Mutating a minibinder against bacterial ribosomal protein uL22

The target is the bacterial large ribosomal subunit protein uL22: MEAICRARYLKISQKKMIRFINVVRGRRLDLVLEYLDTLPHKGAKYLAKALRSAYANLVNNKGSKAKMSEVFVKDIAVNQAFSLKRVMPRARGSADIIRRRFCSLYVVVSDELNSVKG

The starting binder has 71 residues: SSREARRQAALRALRASIEELMAPISIEVRRLVAEESDGSPEEIEAHAQRIIQRVREGSERIYRRTEAELQ

The predicted pose of the binder on its target:
């Protein structure tokens, strides 16, 4: 069985989010969540929340009996959603342009990989 | 027995997975701390090491929990 979670409009760039993805893809869900909960980073918090939602979906909607130690992060995908340009006025004849970047996150968890990676 | 052999293999695989993760995690923690700090290189490294140690402690909790589950 497998289940997904999609999280849209995350207030973080794809670049910052992707740093965590490559580390955790394919690994045990319980180990991944332990790591993500420890990291002082907004991207780690978004990813942990999405993974917990996917696991709840696996158990509650797909009927899996698997514990988190028996579930794996099958896939993670991140896409740049959009960015907003903002003009920040400054004193006397200047203005800064700032960009607020957003991403979307798609996670897949599965109880069918038959190996425990940790 | 066959059951005990499978238990030990699972625990070895978990330990290997934990060790494989620590290098890339350490790199990212150092990068995060450096981006947010005005401190000296020594202060940045000390802060990063405290976080890395917490990650390792969490990994050890997972290992012990798995060990108990497989008994």
């Amino acid at each position: 069985m497998e289940a997904i979670c999609r999280a849209r409009y995350l207030k973080i760039s794809q670049k910052k989010m992707i740093r965590f993805i490559n580390v955790v893809r394919g690994r045990r869900l319980d180990l991944v969540l332990e790591y993500l909960d420890t990291l002082p980073h907004k991207g780690a918090k978004y990813l942990a929340k999405a993974l917990r939602s996917a696991y709840a979906n696996l158990v509650n909607n797909k009927g899996s009996k698997a514990k988190m130690s028996e579930v794996f992060v099958k896939d993670i995908a991140v896409n740049q959603a959009f960015s907003l340009k903002r003009v920040m006025p400054r004193a006397r004849g200047s203005a800064d342009i700032i960009r607020r970047r957003f991403c979307s996150l798609y996670v897949v968890v599965s109880d069918e990989l038959n190996s425990v990676k940790g | 027995s066959s059951r005990e052999a499978r238990r030990q293999a699972a625990l070895r695989a978990l330990r290997a997975s934990i060790e494989e993760l620590m290098a890339p995690i350490s790199i990212e923690v150092r990068r995060l701390v450096a981006e947010e700090s005005d401190g000296s290189p020594e202060e940045i490294e000390a802060h990063a090491q405290r976080i890395i140690q917490r990650v390792r402690e969490g990994s050890e909790r997972i290992y012990r929990r798995t060990e108990a589950e497989l008994q």

The binder lays two helices across a mostly helical site. There the target offers hydrophobic surface at Val23, Leu31, Tyr35 and Pro40, positive charge at Arg19, Arg27 and Arg28, and negative charge at Asp30 and Glu34. All structures and binding outcomes here are computed estimates, not measurements. Each mutant is made from and compared with the baseline, the best design so far.

What happens when binder Ile62, in the second helix, is changed to Val? Predicted binding is about the same. Though a carbon shorter, valine still rests against target Asp30, Leu31 and Glu34. The baseline keeps isoleucine.

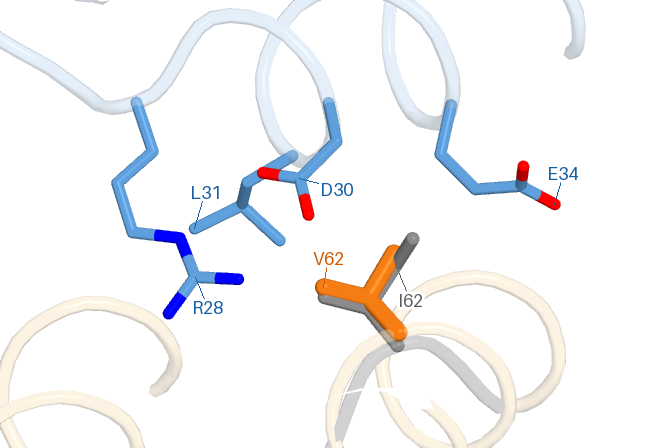
Ile62 to Val, with the old side chain gray, the new one orange, and target Arg28, Asp30, Leu31 and Glu34 blue. Only one of the repeated predictions is pictured each time, with dashes for its possible hydrogen bonds; the discussion ignores those that don't recur across predictions.

What about Ile62 to Glu? This is predicted to impair binding greatly and is discarded. Glutamate brings negative charge close to target Asp30 and Glu34, making repulsion the likely cause. Binder Ser17 also loses its hydrogen bond to target Arg27.

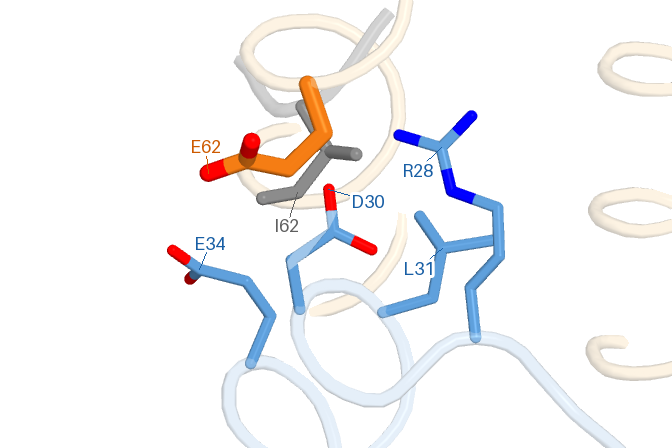
Ile62 to Glu beside target Asp30, Leu31 and Glu34.

How does Ile62 to Gln compare? It is expected to bind about as well as the baseline, which stands. Glutamine, shaped like glutamate but uncharged, keeps isoleucine's neighbors and hydrogen-bonds to target Glu34. Binder Ser17 loses its bond here too, which points to charge as glutamate's problem.

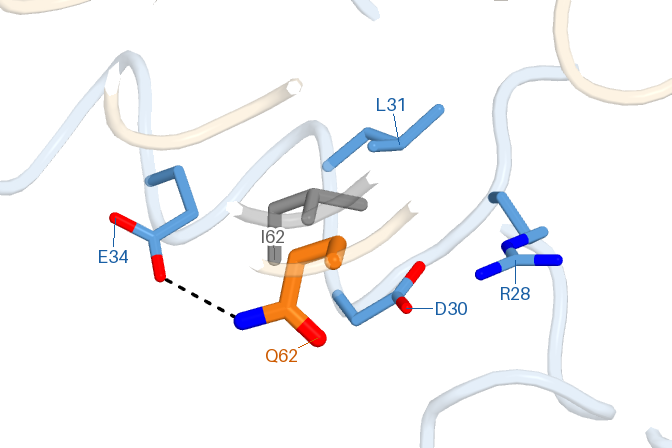
Ile62 to Gln beside target Asp30, Leu31 and Glu34.

What does Leu21 to Met do in the binder's first helix? It is predicted to improve binding and joins the baseline. Methionine keeps target Arg27, Leu31 and Tyr35 as partners but loses Val23 in this model. Its flexible chain may fit the surface more comfortably, though the contacts alone do not explain the gain.

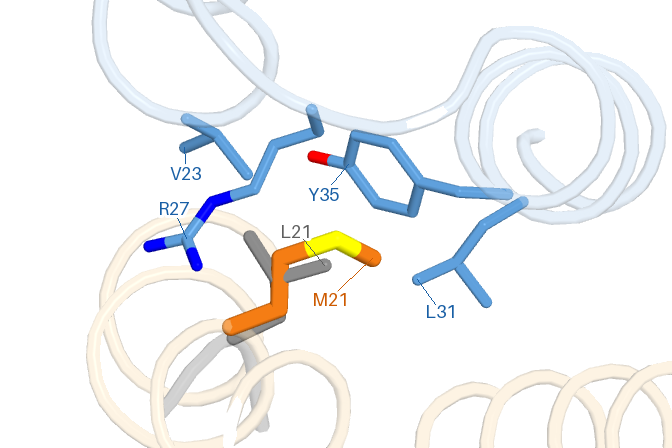
Leu21 to Met among target Val23, Arg27, Leu31 and Tyr35.

Next door, how does binder Glu20 to Asp fare? The predicted effect is neutral, so the baseline stays. The shorter acid gives up a salt bridge to target Arg27, suggesting that this pairing contributes little.

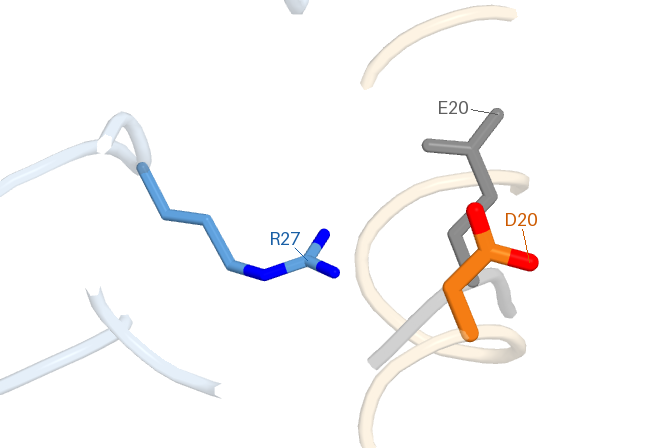
Glu20 to Asp near target Arg27.

What if the binder takes Glu28 to Lys in the first helix and Ile51 to Met in the second? This mutant is expected to be a weaker binder and is dropped. Glutamate only grazed target Arg19, whereas lysine lies against it and Val23. Methionine retains the contact with target Pro40. Lysine's positive charge may be unwelcome beside arginine, but either mutation could be responsible.

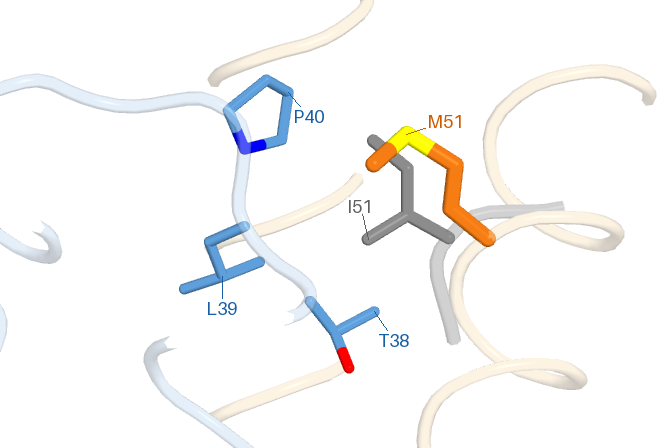
Ile51 to Met near target Thr38, Leu39 and Pro40.

And Glu28 to Ala alone? Predicted binding hardly moves, and glutamate stays. A glancing contact with target Arg19 gives way to one with Tyr35, so the acid seems to do little in this baseline.

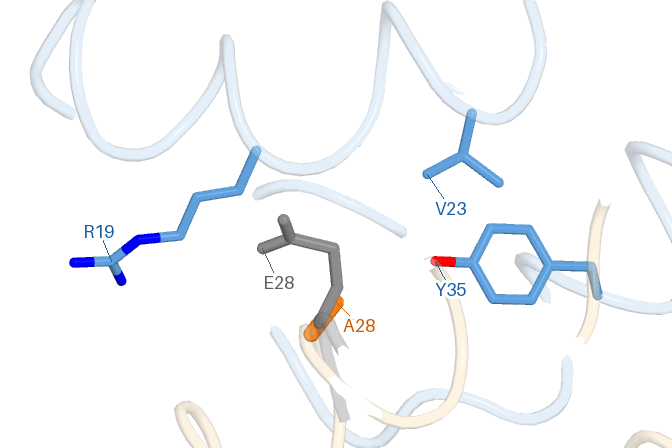
Glu28 to Ala with target Arg19, Val23 and Tyr35.

What comes of Ala5 to Leu, early in the binder's first helix? No real change in binding is predicted, and the baseline holds. Neither side chain makes lasting contact with the target.

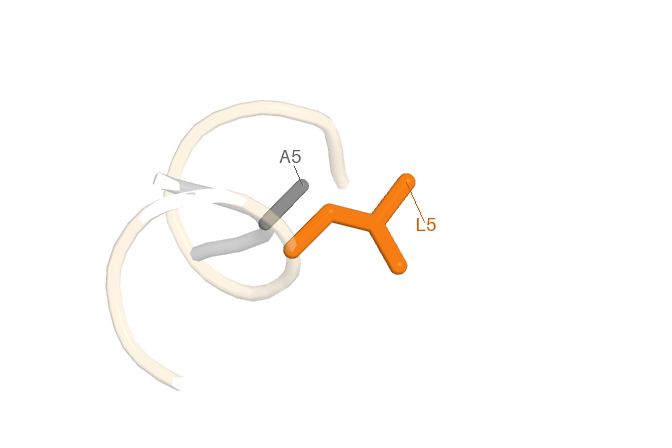
Ala5 to Leu, with no target residue close enough to show.

How does the binder respond to Glu20 to Gln? It is predicted to bind much as before, and the mutation is not kept. Removing the charge breaks the salt bridge to target Arg27, which again looks dispensable.

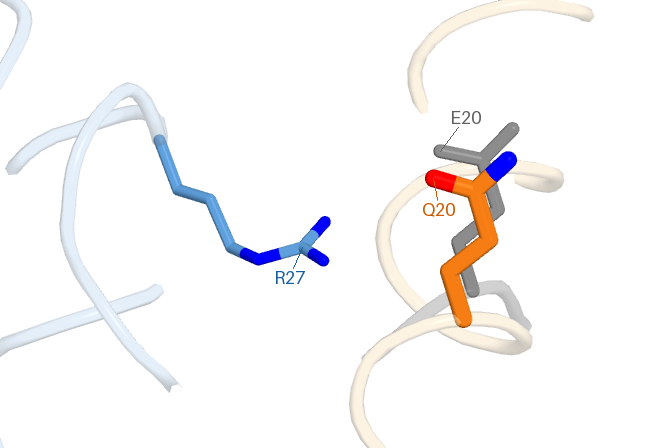
Glu20 to Gln near target Arg27.

What follows from Glu35 to Gly, late in the binder's first helix? The predicted effect is negligible, leaving the baseline in place. Glycine has no side chain to reach the target, and the salt bridge to target Arg19 disappears at no apparent cost. Such pairs often add little when water competes for the charges.

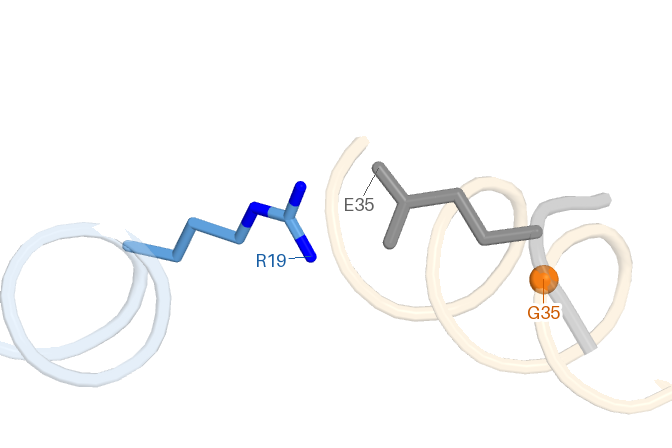
Glu35 to Gly near target Arg19.

What about pairing Glu28 to Asp with Ile51 to Leu? Expected binding is similar, and neither is adopted. Aspartate only brushes target Arg19, Val23 and Tyr35, while leucine takes over the contact with target Pro40. Both preserve the original chemistry, which may explain the tolerance.

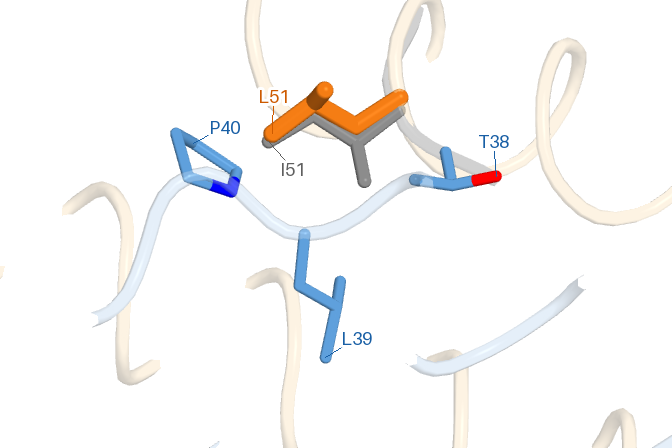
Ile51 to Leu near target Thr38, Leu39 and Pro40.

How do Ile25 to Trp and Thr66 to Trp, one on each binder helix, perform together? The mutant is predicted to bind worse and is set aside. Trp25 reaches beyond target Val23 and Tyr35 to Phe20, Leu36 and Leu39. Trp66 trades a hydrogen bond to target Arg28 for packing against Arg28 and Ser69. The bulky rings may crowd the interface despite touching more of it, though their effects cannot be separated.

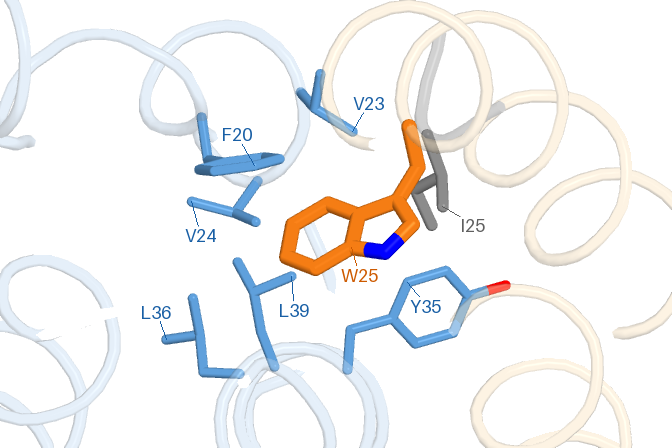
Ile25 to Trp among target Phe20, Val23, Tyr35, Leu36 and Leu39.

What does Ile25 to Val do? The predicted effect is positive, and valine enters the baseline alongside Met21. It holds on to target Tyr35 but leaves Val23, while binder Leu32 parts from target Phe20. No new contact explains the gain; perhaps a smaller side chain lets the helix settle more easily.

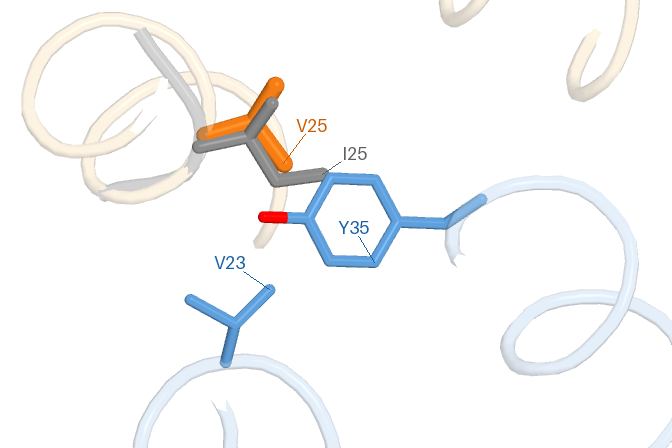
Ile25 to Val beside target Val23 and Tyr35.

How does Ile18 to Gln, in the binder's first helix, turn out? It is predicted to impair binding, so isoleucine remains. Glutamine still meets target Leu31, but binder Ile62 no longer does. A polar amide is probably a poor partner for that leucine, and contacts gained by binder Met21 and Glu28 do not appear to compensate.

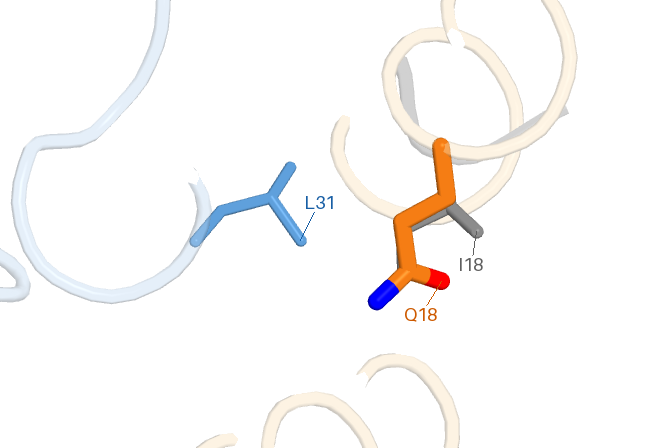
Ile18 to Gln beside target Leu31.

What if Glu28 to Gln accompanies Ile62 to Thr? A weaker binder is expected, and the baseline is unchanged. Glutamine settles against target Val23, while threonine keeps target Asp30 and Leu31 but loses Glu34. Among shifts elsewhere, binder Ile51 leaves target Pro40. Since similarly sized valine and polar glutamine were both tolerated at binder position 62, neither size nor polarity alone is a clear explanation, and the blame cannot be assigned to one mutation.

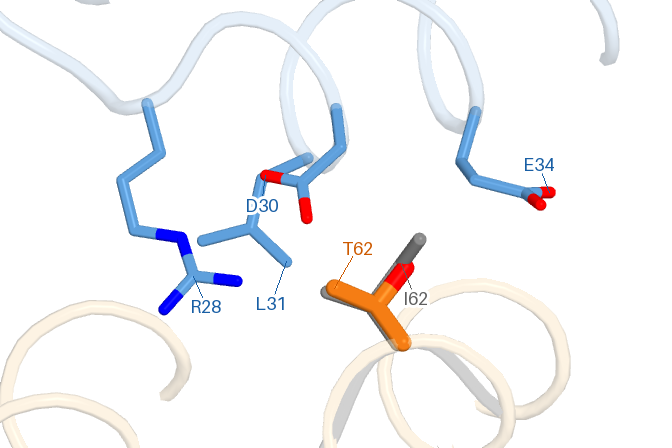
Ile62 to Thr beside target Asp30, Leu31 and Glu34.

What results from Arg31 to Ala in the binder's first helix with Ser59 to Leu in its second? This mutant is predicted to bind better, and both mutations are kept. Alanine sits against target Arg19, which the like-charged arginine only skimmed. Leucine makes fuller contact than serine with target Leu31 and Glu34. Binder Leu14 shifts from target Arg28 to Leu31, while hydrogen bonds to target Arg27 and Arg28 are lost. Less repulsion and more hydrophobic burial are both plausible reasons, but neither mutation is tested alone.

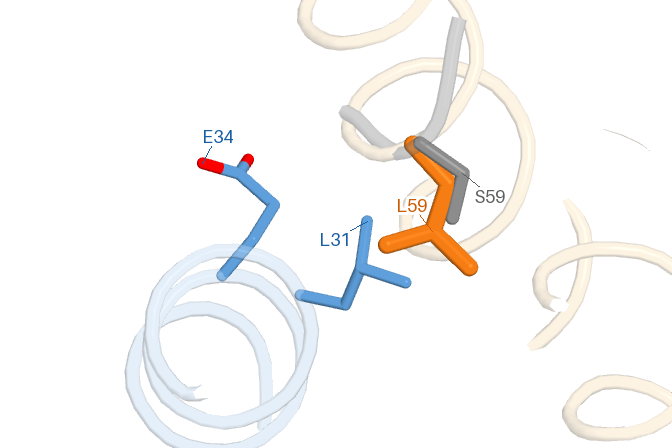
Ser59 to Leu beside target Leu31 and Glu34.

How does Glu28 to Arg fare with Arg54 to Phe, in the binder's second helix? The predicted effect is negative, and the pair is rejected. In this baseline, binder Glu28 forms a salt bridge with target Arg19 and a hydrogen bond with Asn22. Arginine forfeits both and sets positive charge beside target Arg19, which also loses contact with binder Ala31 and Leu32. Phenylalanine, like its predecessor, scarcely reaches target Thr38. The charge reversal is a plausible cause, though it is not isolated.

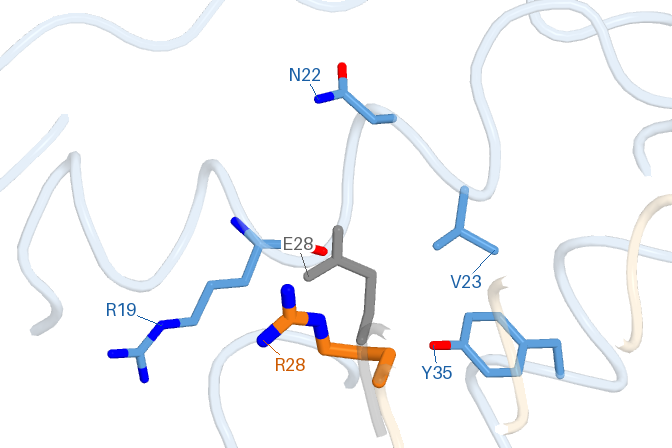
Glu28 to Arg with target Arg19, Asn22, Val23 and Tyr35.

The best design combines Leu21 to Met, Ile25 to Val, Arg31 to Ala and Ser59 to Leu. It is predicted to bind far better than the starting binder, and its interface is modelled with confidence.

Its sequence is: SSREARRQAALRALRASIEEMMAPVSIEVRALVAEESDGSPEEIEAHAQRIIQRVREGLERIYRRTEAELQ

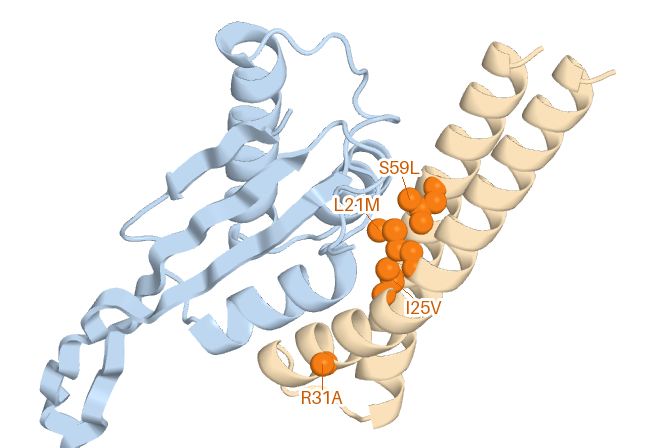
The final complex, with the target pale blue, the binder pale orange and the mutated side chains as orange spheres.

Against this target, the predictions favor moderately sized hydrophobic side chains over target Leu31 and Tyr35. Binder Leu14, Ile18, Leu59 and Ile62 gather around the leucine, binder Val25 and Val55 meet the tyrosine, and Met21 spans both. On the binder, position 18 does better with isoleucine than glutamine, 21 with methionine than leucine, and 25 with valine than isoleucine, while 62 also accepts valine or glutamine. Near target Arg19, the favored design has an acid at binder position 28 and a small, neutral residue at 31.

The predictions argue most strongly against negative charge at binder position 62, beside target Asp30 and Glu34. Positive charge at binder position 28 and tryptophans at 25 and 66 also look worth avoiding, although that evidence comes only from paired mutations. The salt bridges from binder Glu20 and Glu35 can each be given up at little predicted cost.